Client: The target is a DUF3718 domain-containing protein from Alteromonadaceae.

Target sequence: MLKIVKTSLVIATATLAFTGTAHANVEEALANICNIVTADDKGELRKKIRSVESDYRLKLHDYYSGISCNGQSLIRTAIENNAVEVGTLLVKKMPSKELQAPEKDGKTLQAWISENGHQSHAIASVLEGRL

Starting binder: SPPVILALLDLGDGTRVLQLRMSERQFLRFYEQNRDLFERAERALAAGEAHPDRPGIKITVVEEDGLYDVTITVYRNRELFREVLARALQFIQQ

Backbone model:
Amino acid sequence: MLKIVKTSLVIATATLAFTGTAHANVEEALANICNIVTADDKGELRKKIRSVESDYRLKLHDYYSGISCNGQSLIRTAIENNAVEVGTLLVKKMPSKELQAPEKDGKTLQAWISENGHQSHAIASVLEGRL
Amino acid sequence: SPPVILALLDLGDGTRVLQLRMSERQFLRFYEQNRDLFERAERALAAGEAHPDRPGIKITVVEEDGLYDVTITVYRNRELFREVLARALQFIQQ
Repeated sequence: MLKIVKTSLVIATATLAFTGTAHANVEEALANICNIVTADDKGELRKKIRSVESDYRLKLHDYYSGISCNGQSLIRTAIENNAVEVGTLLVKKMPSKELQAPEKDGKTLQAWISENGHQSHAIASVLEGRL
Repeated sequence: SPPVILALLDLGDGTRVLQLRMSERQFLRFYEQNRDLFERAERALAAGEAHPDRPGIKITVVEEDGLYDVTITVYRNRELFREVLARALQFIQQ
């Protein structure tokens, strides 16, 4: 198994030696987003989204599904922490198609909101306007 | 030590590159969790379709001294690259 994988995948691309050059702490940059969301810091969140786009050519919807805050998506985290400002910003920045998609646990935001009793939450109202 | 991103590049011609470094145990887990991507890359290579002029994916694995550098190159397919990035970020957070 491993031998086959190594043999099949080592057949070369000539893409040599640009290791470590352009990434500059992308993991650290994205890890701080959970803290920003929990603190409901809209200004810092907007600044982070802008810097990630500038530094890595990534829009929010490029990395939203890859970020987990204690097992939850950014928007669910905002709702759980009553982070209305950042939750509103997140819902407004995400494409409507992505807001309707099942998240990592197979549930849409709308289903999760209903199951967890968040239908009266301000962020849930903003979500309804984007569907 | 957790897996790390060595490179994240936008080459400007529709080609985007993600390079990860991980241990052998992490690589076996990454391969198993992403078998579909590796198989897609193998099919593209066999068909001569791992090329910057058309949509596609290439995966190169280099092992040295027990460390695995996995380079995932996605050609002309931003949606596929978004999926690759999401999986990598989730993998690092495991």

Consultant: None of these binders has been made or tested, so every structure and outcome is a prediction.

Client: How does the binder mutant L11P/V62T fare?

Consultant: It ranks higher than the start and becomes the baseline. Neither position 11, in a loop, nor position 62, in strand 3, holds a steady contact with the target before or after. Binder Leu8 newly meets target Leu58, so the benefit may be indirect, and neither replacement can be singled out.

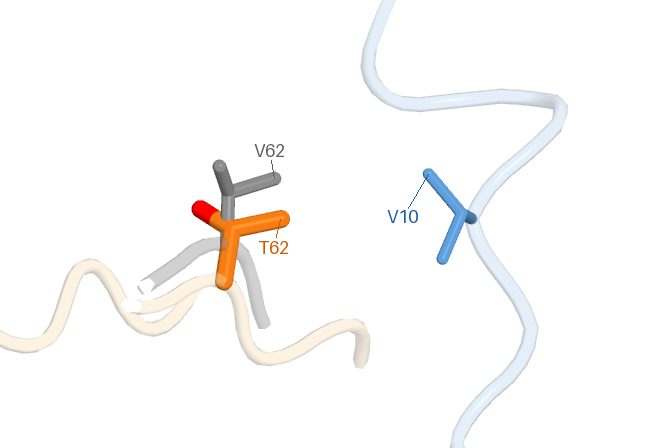
V62T near target Val10, with the old side chain gray, the new one orange and the target blue. The close-ups each come from a single predicted structure, whose polar contacts are dashed; the text counts only contacts that most of the models share.

Client: What about K58I/Q93Y?

Consultant: That ranks lower and is dropped. Binder position 58, in strand 3, stays off the target. In helix 2, Gln93 hydrogen-bonds to the backbone of target Ser68, whereas Tyr93 bonds to the backbone of target Glu27 and rests against Ile67, in a shifted pose. The smaller amide may suit this spot better, though the pairing leaves that open.

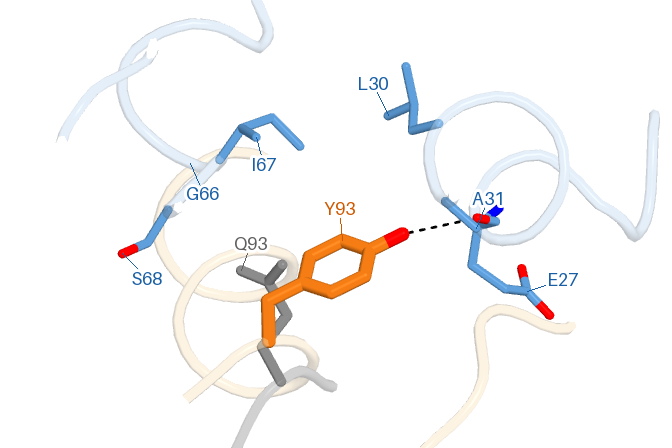
Q93Y among target Glu27, Ile67 and Ser68.

Client: And I5E/L9A, both in strand 1?

Consultant: This mutant ranks higher, and both replacements are kept. Binder Ile5 lay against target Val26 and made a backbone hydrogen bond to Glu27, which Glu5 only grazes. However, binder Leu6 now meets Val26 and pairs its backbone with target Asn25 and Val26. Binder Leu9 hardly reached target His23, while Ala9 nestles against Phe18 and Ala22. A smaller side chain plausibly lets the strand lie closer.

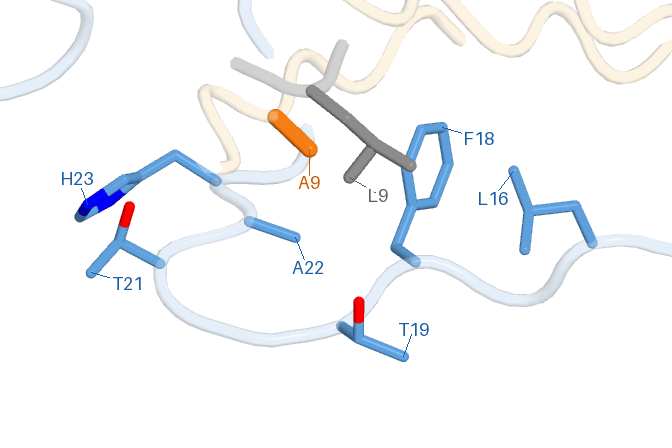
L9A beside target Phe18, Ala22 and His23.

Client: What does V17Y/L89F do?

Consultant: It ranks far lower, so the baseline stands. In strand 2, binder Val17 touched target Phe18, but Tyr17 finds no lasting partner. In helix 2, Phe89 keeps leucine's contacts with target Leu30, Tyr63 and Gly66 and adds Val26. Yet the pose moves, and binder Leu6 loses its hydrogen bonds to target Asn25 and Glu27. Added bulk may be displacing strand 1, though either replacement could be responsible.

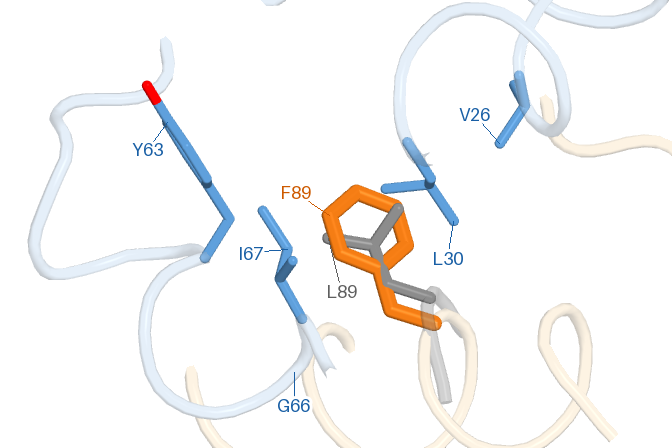
L89F among target Val26, Leu30, Tyr63 and Gly66.

Client: How about L8V/E49R?

Consultant: It ranks about level and is not adopted. In strand 1, Val8 still meets target Val26 and Tyr56, but lacks Leu8's contact with target Leu58 and its backbone bond to His23. Binder loop position 49 is away from the target either way. The contacts don't explain why those losses cost so little.

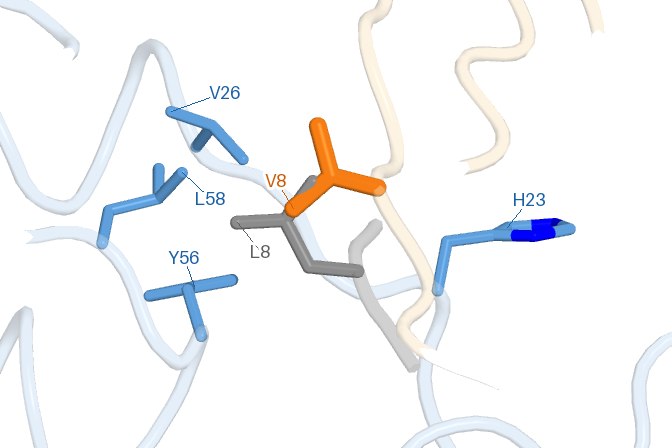
L8V with target His23, Val26, Tyr56 and Leu58.

Client: What happens with V4Y/R82K?

Consultant: The mutant ranks lower and is set aside. Binder loop position 4 just brushes target Glu27 with either side chain. Arg82, in helix 2, lies along target His61 and Asp62 and forms a salt bridge with Asp62. Lys82 still touches Asp62, but leaves His61 and bridges to target Glu98 instead, while binder Phe81 loses target Leu58. Arginine's broad, flat charged group may matter here beyond its charge alone.

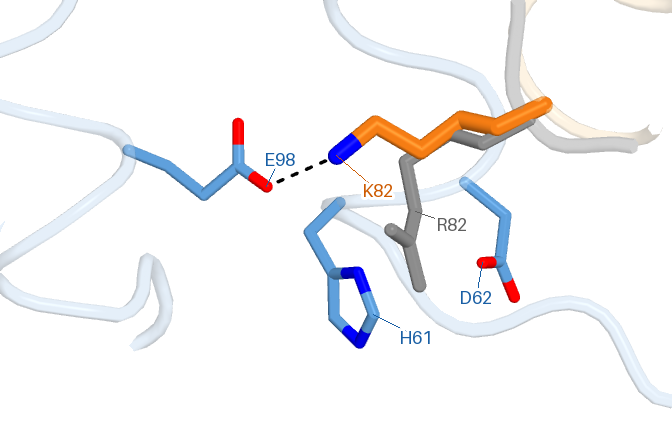
R82K near target His61, Asp62 and Glu98.

Client: And D10W by itself?

Consultant: It ranks higher, making Trp10 part of the baseline. In this binder loop, Asp10 formed a salt bridge with target Arg57. Tryptophan gives up the charge pairing but spreads across target His23, Tyr56 and Arg57 as the pose adjusts. Its large ring suits aromatic neighbours and arginine's flat face, and that coverage seems worth more than the salt bridge.

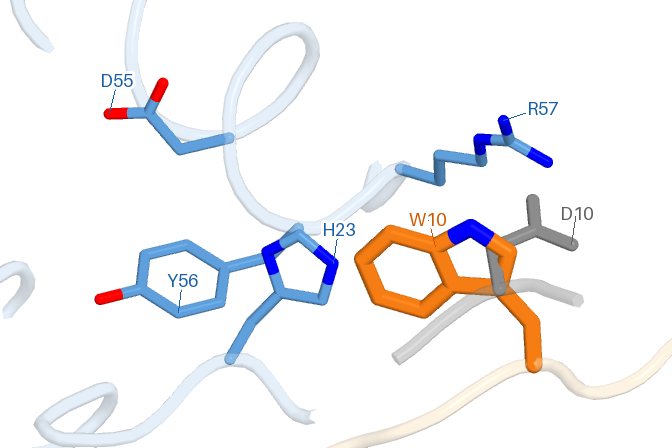
D10W against target His23, Tyr56 and Arg57.

Client: Where does E63Y/R82Y land?

Consultant: Far lower, and it is discarded. In the baseline, binder Glu63 in strand 3 pairs its backbone with target Val5 and Thr7, and binder Arg82 bridges to target Asp62. The mutant cannot be placed reliably on the target, so its contacts are unknown. Tyrosine cannot supply that salt bridge, which is one possible cause.

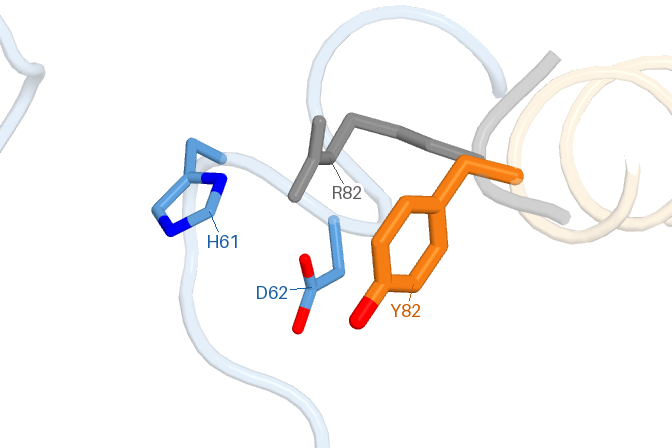
R82Y with target His61 and Asp62.

Client: What about R35L/L45A, in helix 1?

Consultant: The ranking is essentially unchanged, and so is the baseline. Binder position 35 has no steady partner in either form, and Ala45 gives up only leucine's glancing touch on target Lys3. The pose shifts and binder Ala9 settles against target Phe18, without evident benefit.

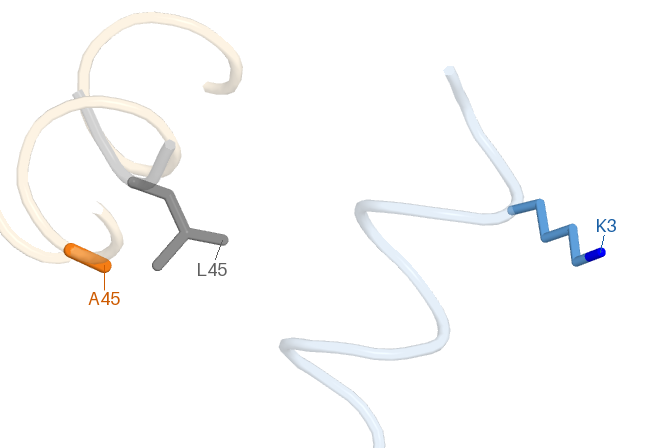
L45A near target Lys3.

Client: How does A9R/W10D do?

Consultant: It ranks far lower and is not kept. Binder Ala9 lightly touched target Thr21 and Ala22, while Arg9 makes no stable contact. Asp10 recovers the salt bridge to target Arg57 but loses His23 and Tyr56, and binder Leu6 loses its backbone bond to target Asn25. Removing the ring probably hurts, and a long, charged residue at position 9 may also unsettle the strand.

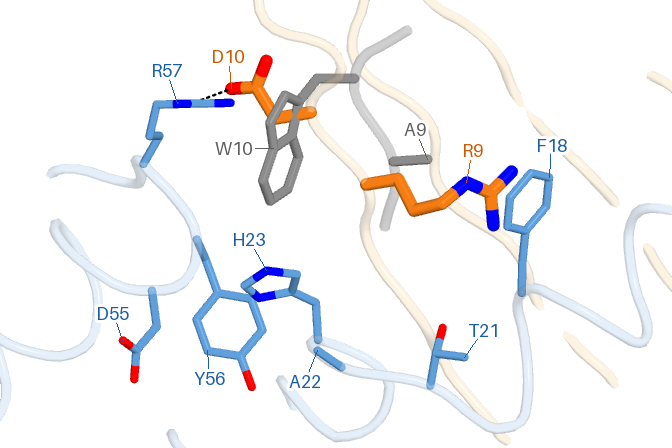
A9R/W10D with target Thr21, Ala22, His23, Tyr56 and Arg57.

Client: And T73I?

Consultant: It ties, roughly, with the baseline, which keeps Thr73. Neither side chain at this strand 4 position engages the target, which probably explains why swapping a polar group for a hydrophobic one matters little.

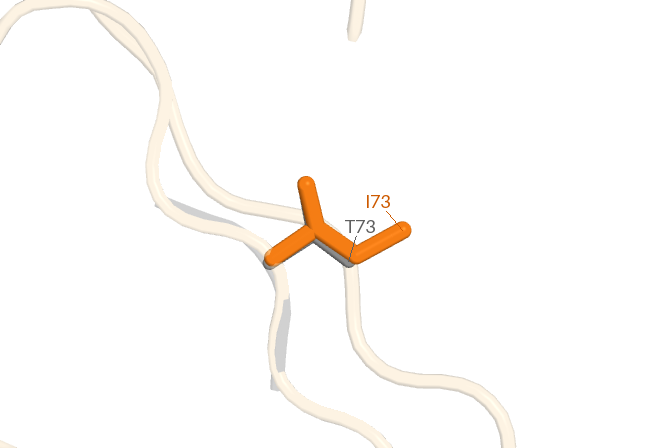
T73I, with no target residue close enough to draw.

Client: What comes of T62V/E64R, in strand 3?

Consultant: It ranks about the same, and neither is carried forward. Binder Thr62 skims target Val5 and Thr7, while Val62 skims Val10 and Ile11 in a shifted pose. Arg64 loses Glu64's faint contact with target Thr7. Binder Ala9 and Arg16 pick up target Phe18 and Arg57 respectively, for no net gain. These strand 3 side chains look peripheral.

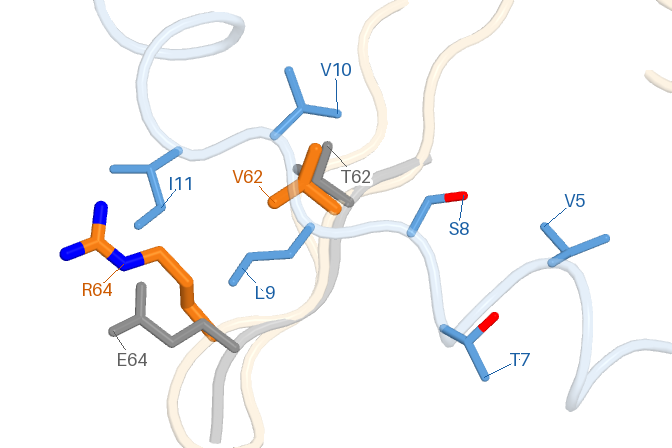
T62V/E64R beside target Val5, Thr7, Val10 and Ile11.

Client: And W10D/E64R?

Consultant: That mutant ranks lower, leaving the baseline in place. Binder Asp10 touches target Arg57 but not His23 or Tyr56, and Arg64 again leaves target Thr7. As the pose moves, binder Leu6 loses its bond to target Glu27, and binder Ala7 parts from target Ala24. Since E64R was tolerated alongside T62V, losing tryptophan is the likelier cause.

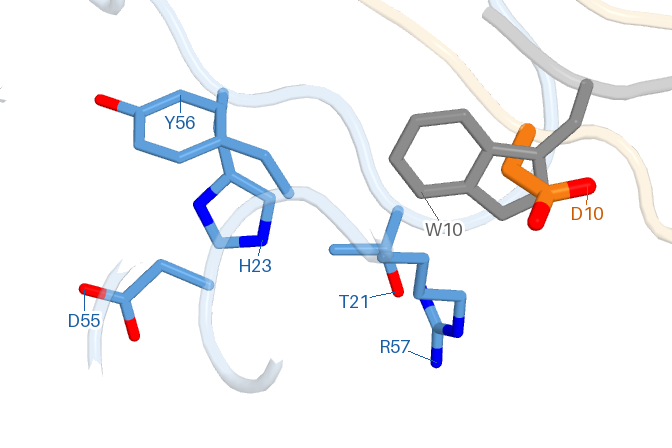
W10D near target His23, Tyr56 and Arg57.

Client: What about V17W/E63N?

Consultant: It comes out about even and is not taken up. Binder Val17 has no steady contact in this baseline, while Trp17 reaches target Ala22 in an altered pose. Asn63 loses the backbone pairing with target Val5 and Thr7. Gain and loss may cancel, or both may be minor. Either way, position 17 can accommodate a large ring in this setting.

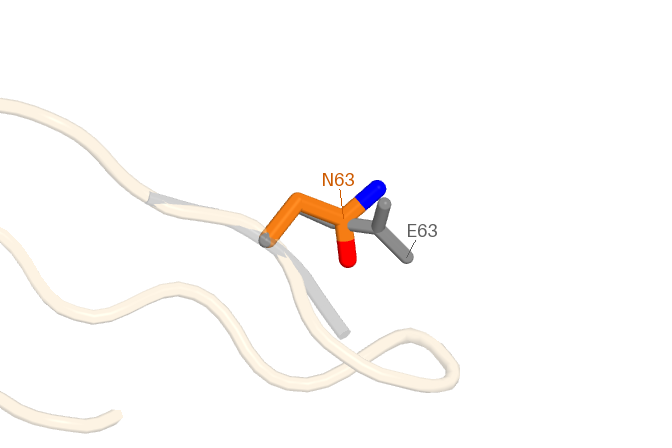
E63N, with the old binder laid onto the new pose and no target residue close enough to draw.

Client: How does E5S/R78D compare?

Consultant: It ranks higher and becomes the baseline. Binder Ser5, like Glu5, only grazes target Glu27. In helix 2, Arg78 bonded to the backbone of target Arg57 and bridged to Asp62, and Asp78 does neither. The pose shifts, with binder Leu28 gaining target Leu2 and binder Leu8 losing target Tyr56. These contacts don't explain the improvement. Removing a negative charge near Glu27 might help, but that is conjecture.

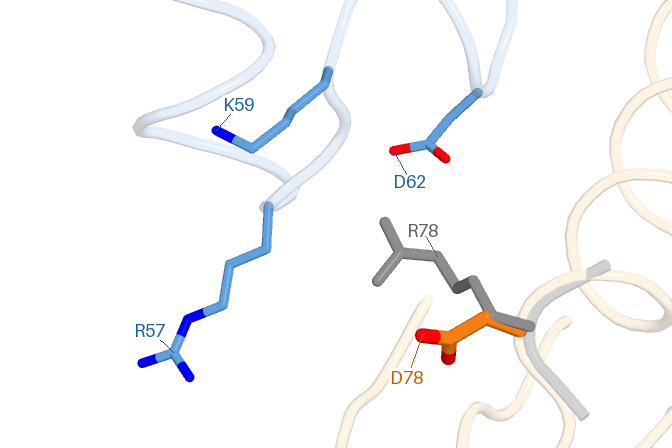
R78D with target Arg57, Lys59 and Asp62.

Client: What does W10D do alone on this baseline?

Consultant: It ranks lower, so Trp10 stays. Aspartate retains contact with target Arg57 but gives up His23 and Tyr56. With no other replacement involved, this supports the inference that the ring's broad coverage is what helps.

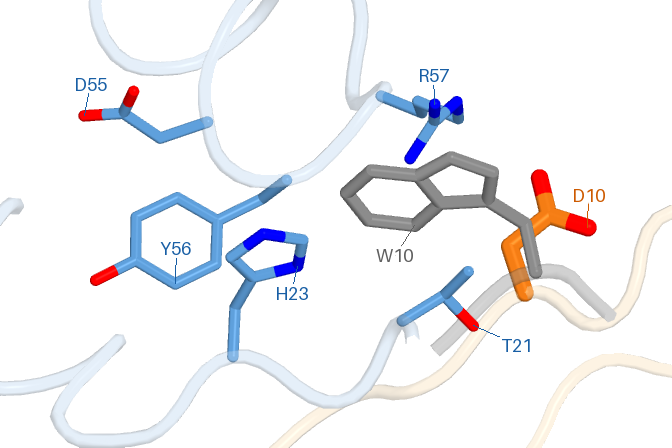
W10D beside target His23, Tyr56 and Arg57.

Client: And A9K/A86L?

Consultant: It falls far lower in the ranking and is rejected. Binder Ala9 sat against target Phe18, whereas Lys9 merely brushes Phe18, Thr19 and Thr21. In helix 2, Leu86 keeps alanine's contact with target Ser65 and adds Tyr63. Despite some gains elsewhere, binder Leu85 loses that same Tyr63, and binder Phe81 loses target Leu58. Either enlargement could disturb a close fit, although the result echoes the mutant carrying A9R.

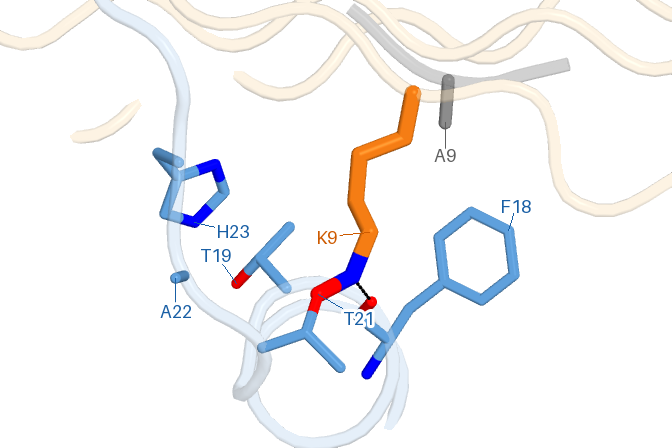
A9K among target Phe18, Thr19 and Thr21.

Client: What about L89Q?

Consultant: It ranks far lower, and Leu89 is retained. That binder leucine fits against target Leu30, Tyr63 and Gly66, but with glutamine no dependable binding arrangement emerges. Glutamine is similar in size, so the likely problem is a polar amide in a hydrophobic patch with little to satisfy its hydrogen bonds.

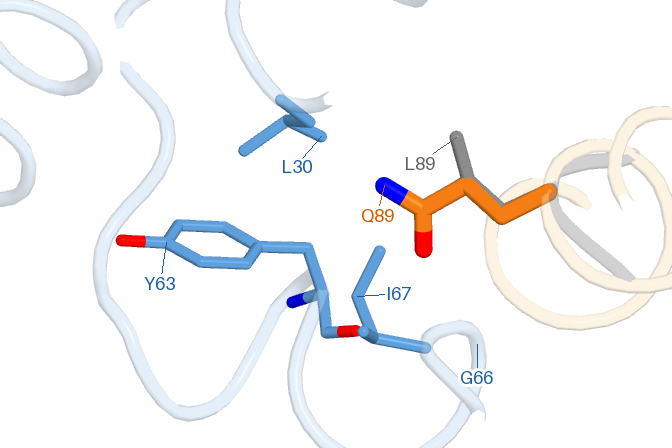
L89Q laid onto the earlier design's pose, with target Leu30, Tyr63, Gly66 and Ile67.

Client: Which design is best overall?

Consultant: The one carrying I5S/L9A/D10W/L11P/V62T/R78D. It ranks far higher than the start, and its interface is predicted with confidence.

Final binder: SPPVSLALAWPGDGTRVLQLRMSERQFLRFYEQNRDLFERAERALAAGEAHPDRPGIKITVTEEDGLYDVTITVYRNDELFREVLARALQFIQQ

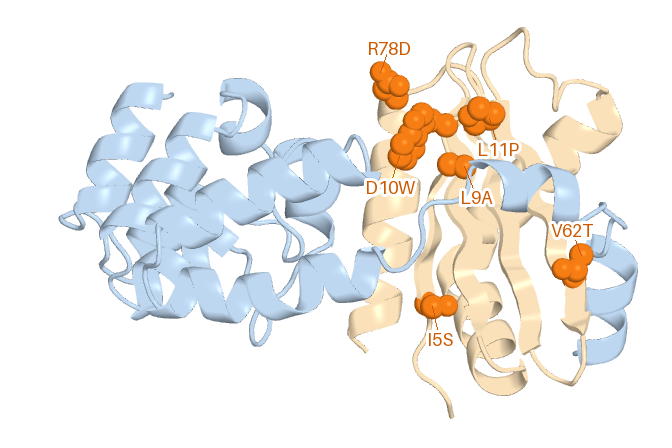
The whole final complex, with the target pale blue, the binder pale orange and side chains that differ from the start as orange spheres.

Client: So what does this target want from a binder?

Consultant: The predictions most clearly favor a broad aromatic at binder position 10, covering target His23, Tyr56 and Arg57, and a hydrophobic leucine at 89, against target Leu30, Tyr63 and Gly66. Single replacements support both.

They also favor a close-lying strand 1, where binder Leu6 and Leu8 pair their backbones with target His23, Asn25 and Val26, and a small Ala9 faces target Phe18. In helix 2, binder Arg82 bridges to target Asp62, Ala86 sits against target Ser65, and Gln90 and Gln93 bond to the target backbone at Ser65 and Ser68. In helix 1, binder Phe27, Leu28, Tyr31 and Phe38 cover the hydrophobic target residues Leu2, Val5 and Leu9. These preferences rest on paired replacements or modelled contacts alone.

For predicted binding, avoid aspartate at 10 and glutamine at 89. Be wary of long, positively charged residues at 9, extra bulk at 86 or 89, and replacing Arg82 or Gln93, all of which appear only in lower-ranking pairs.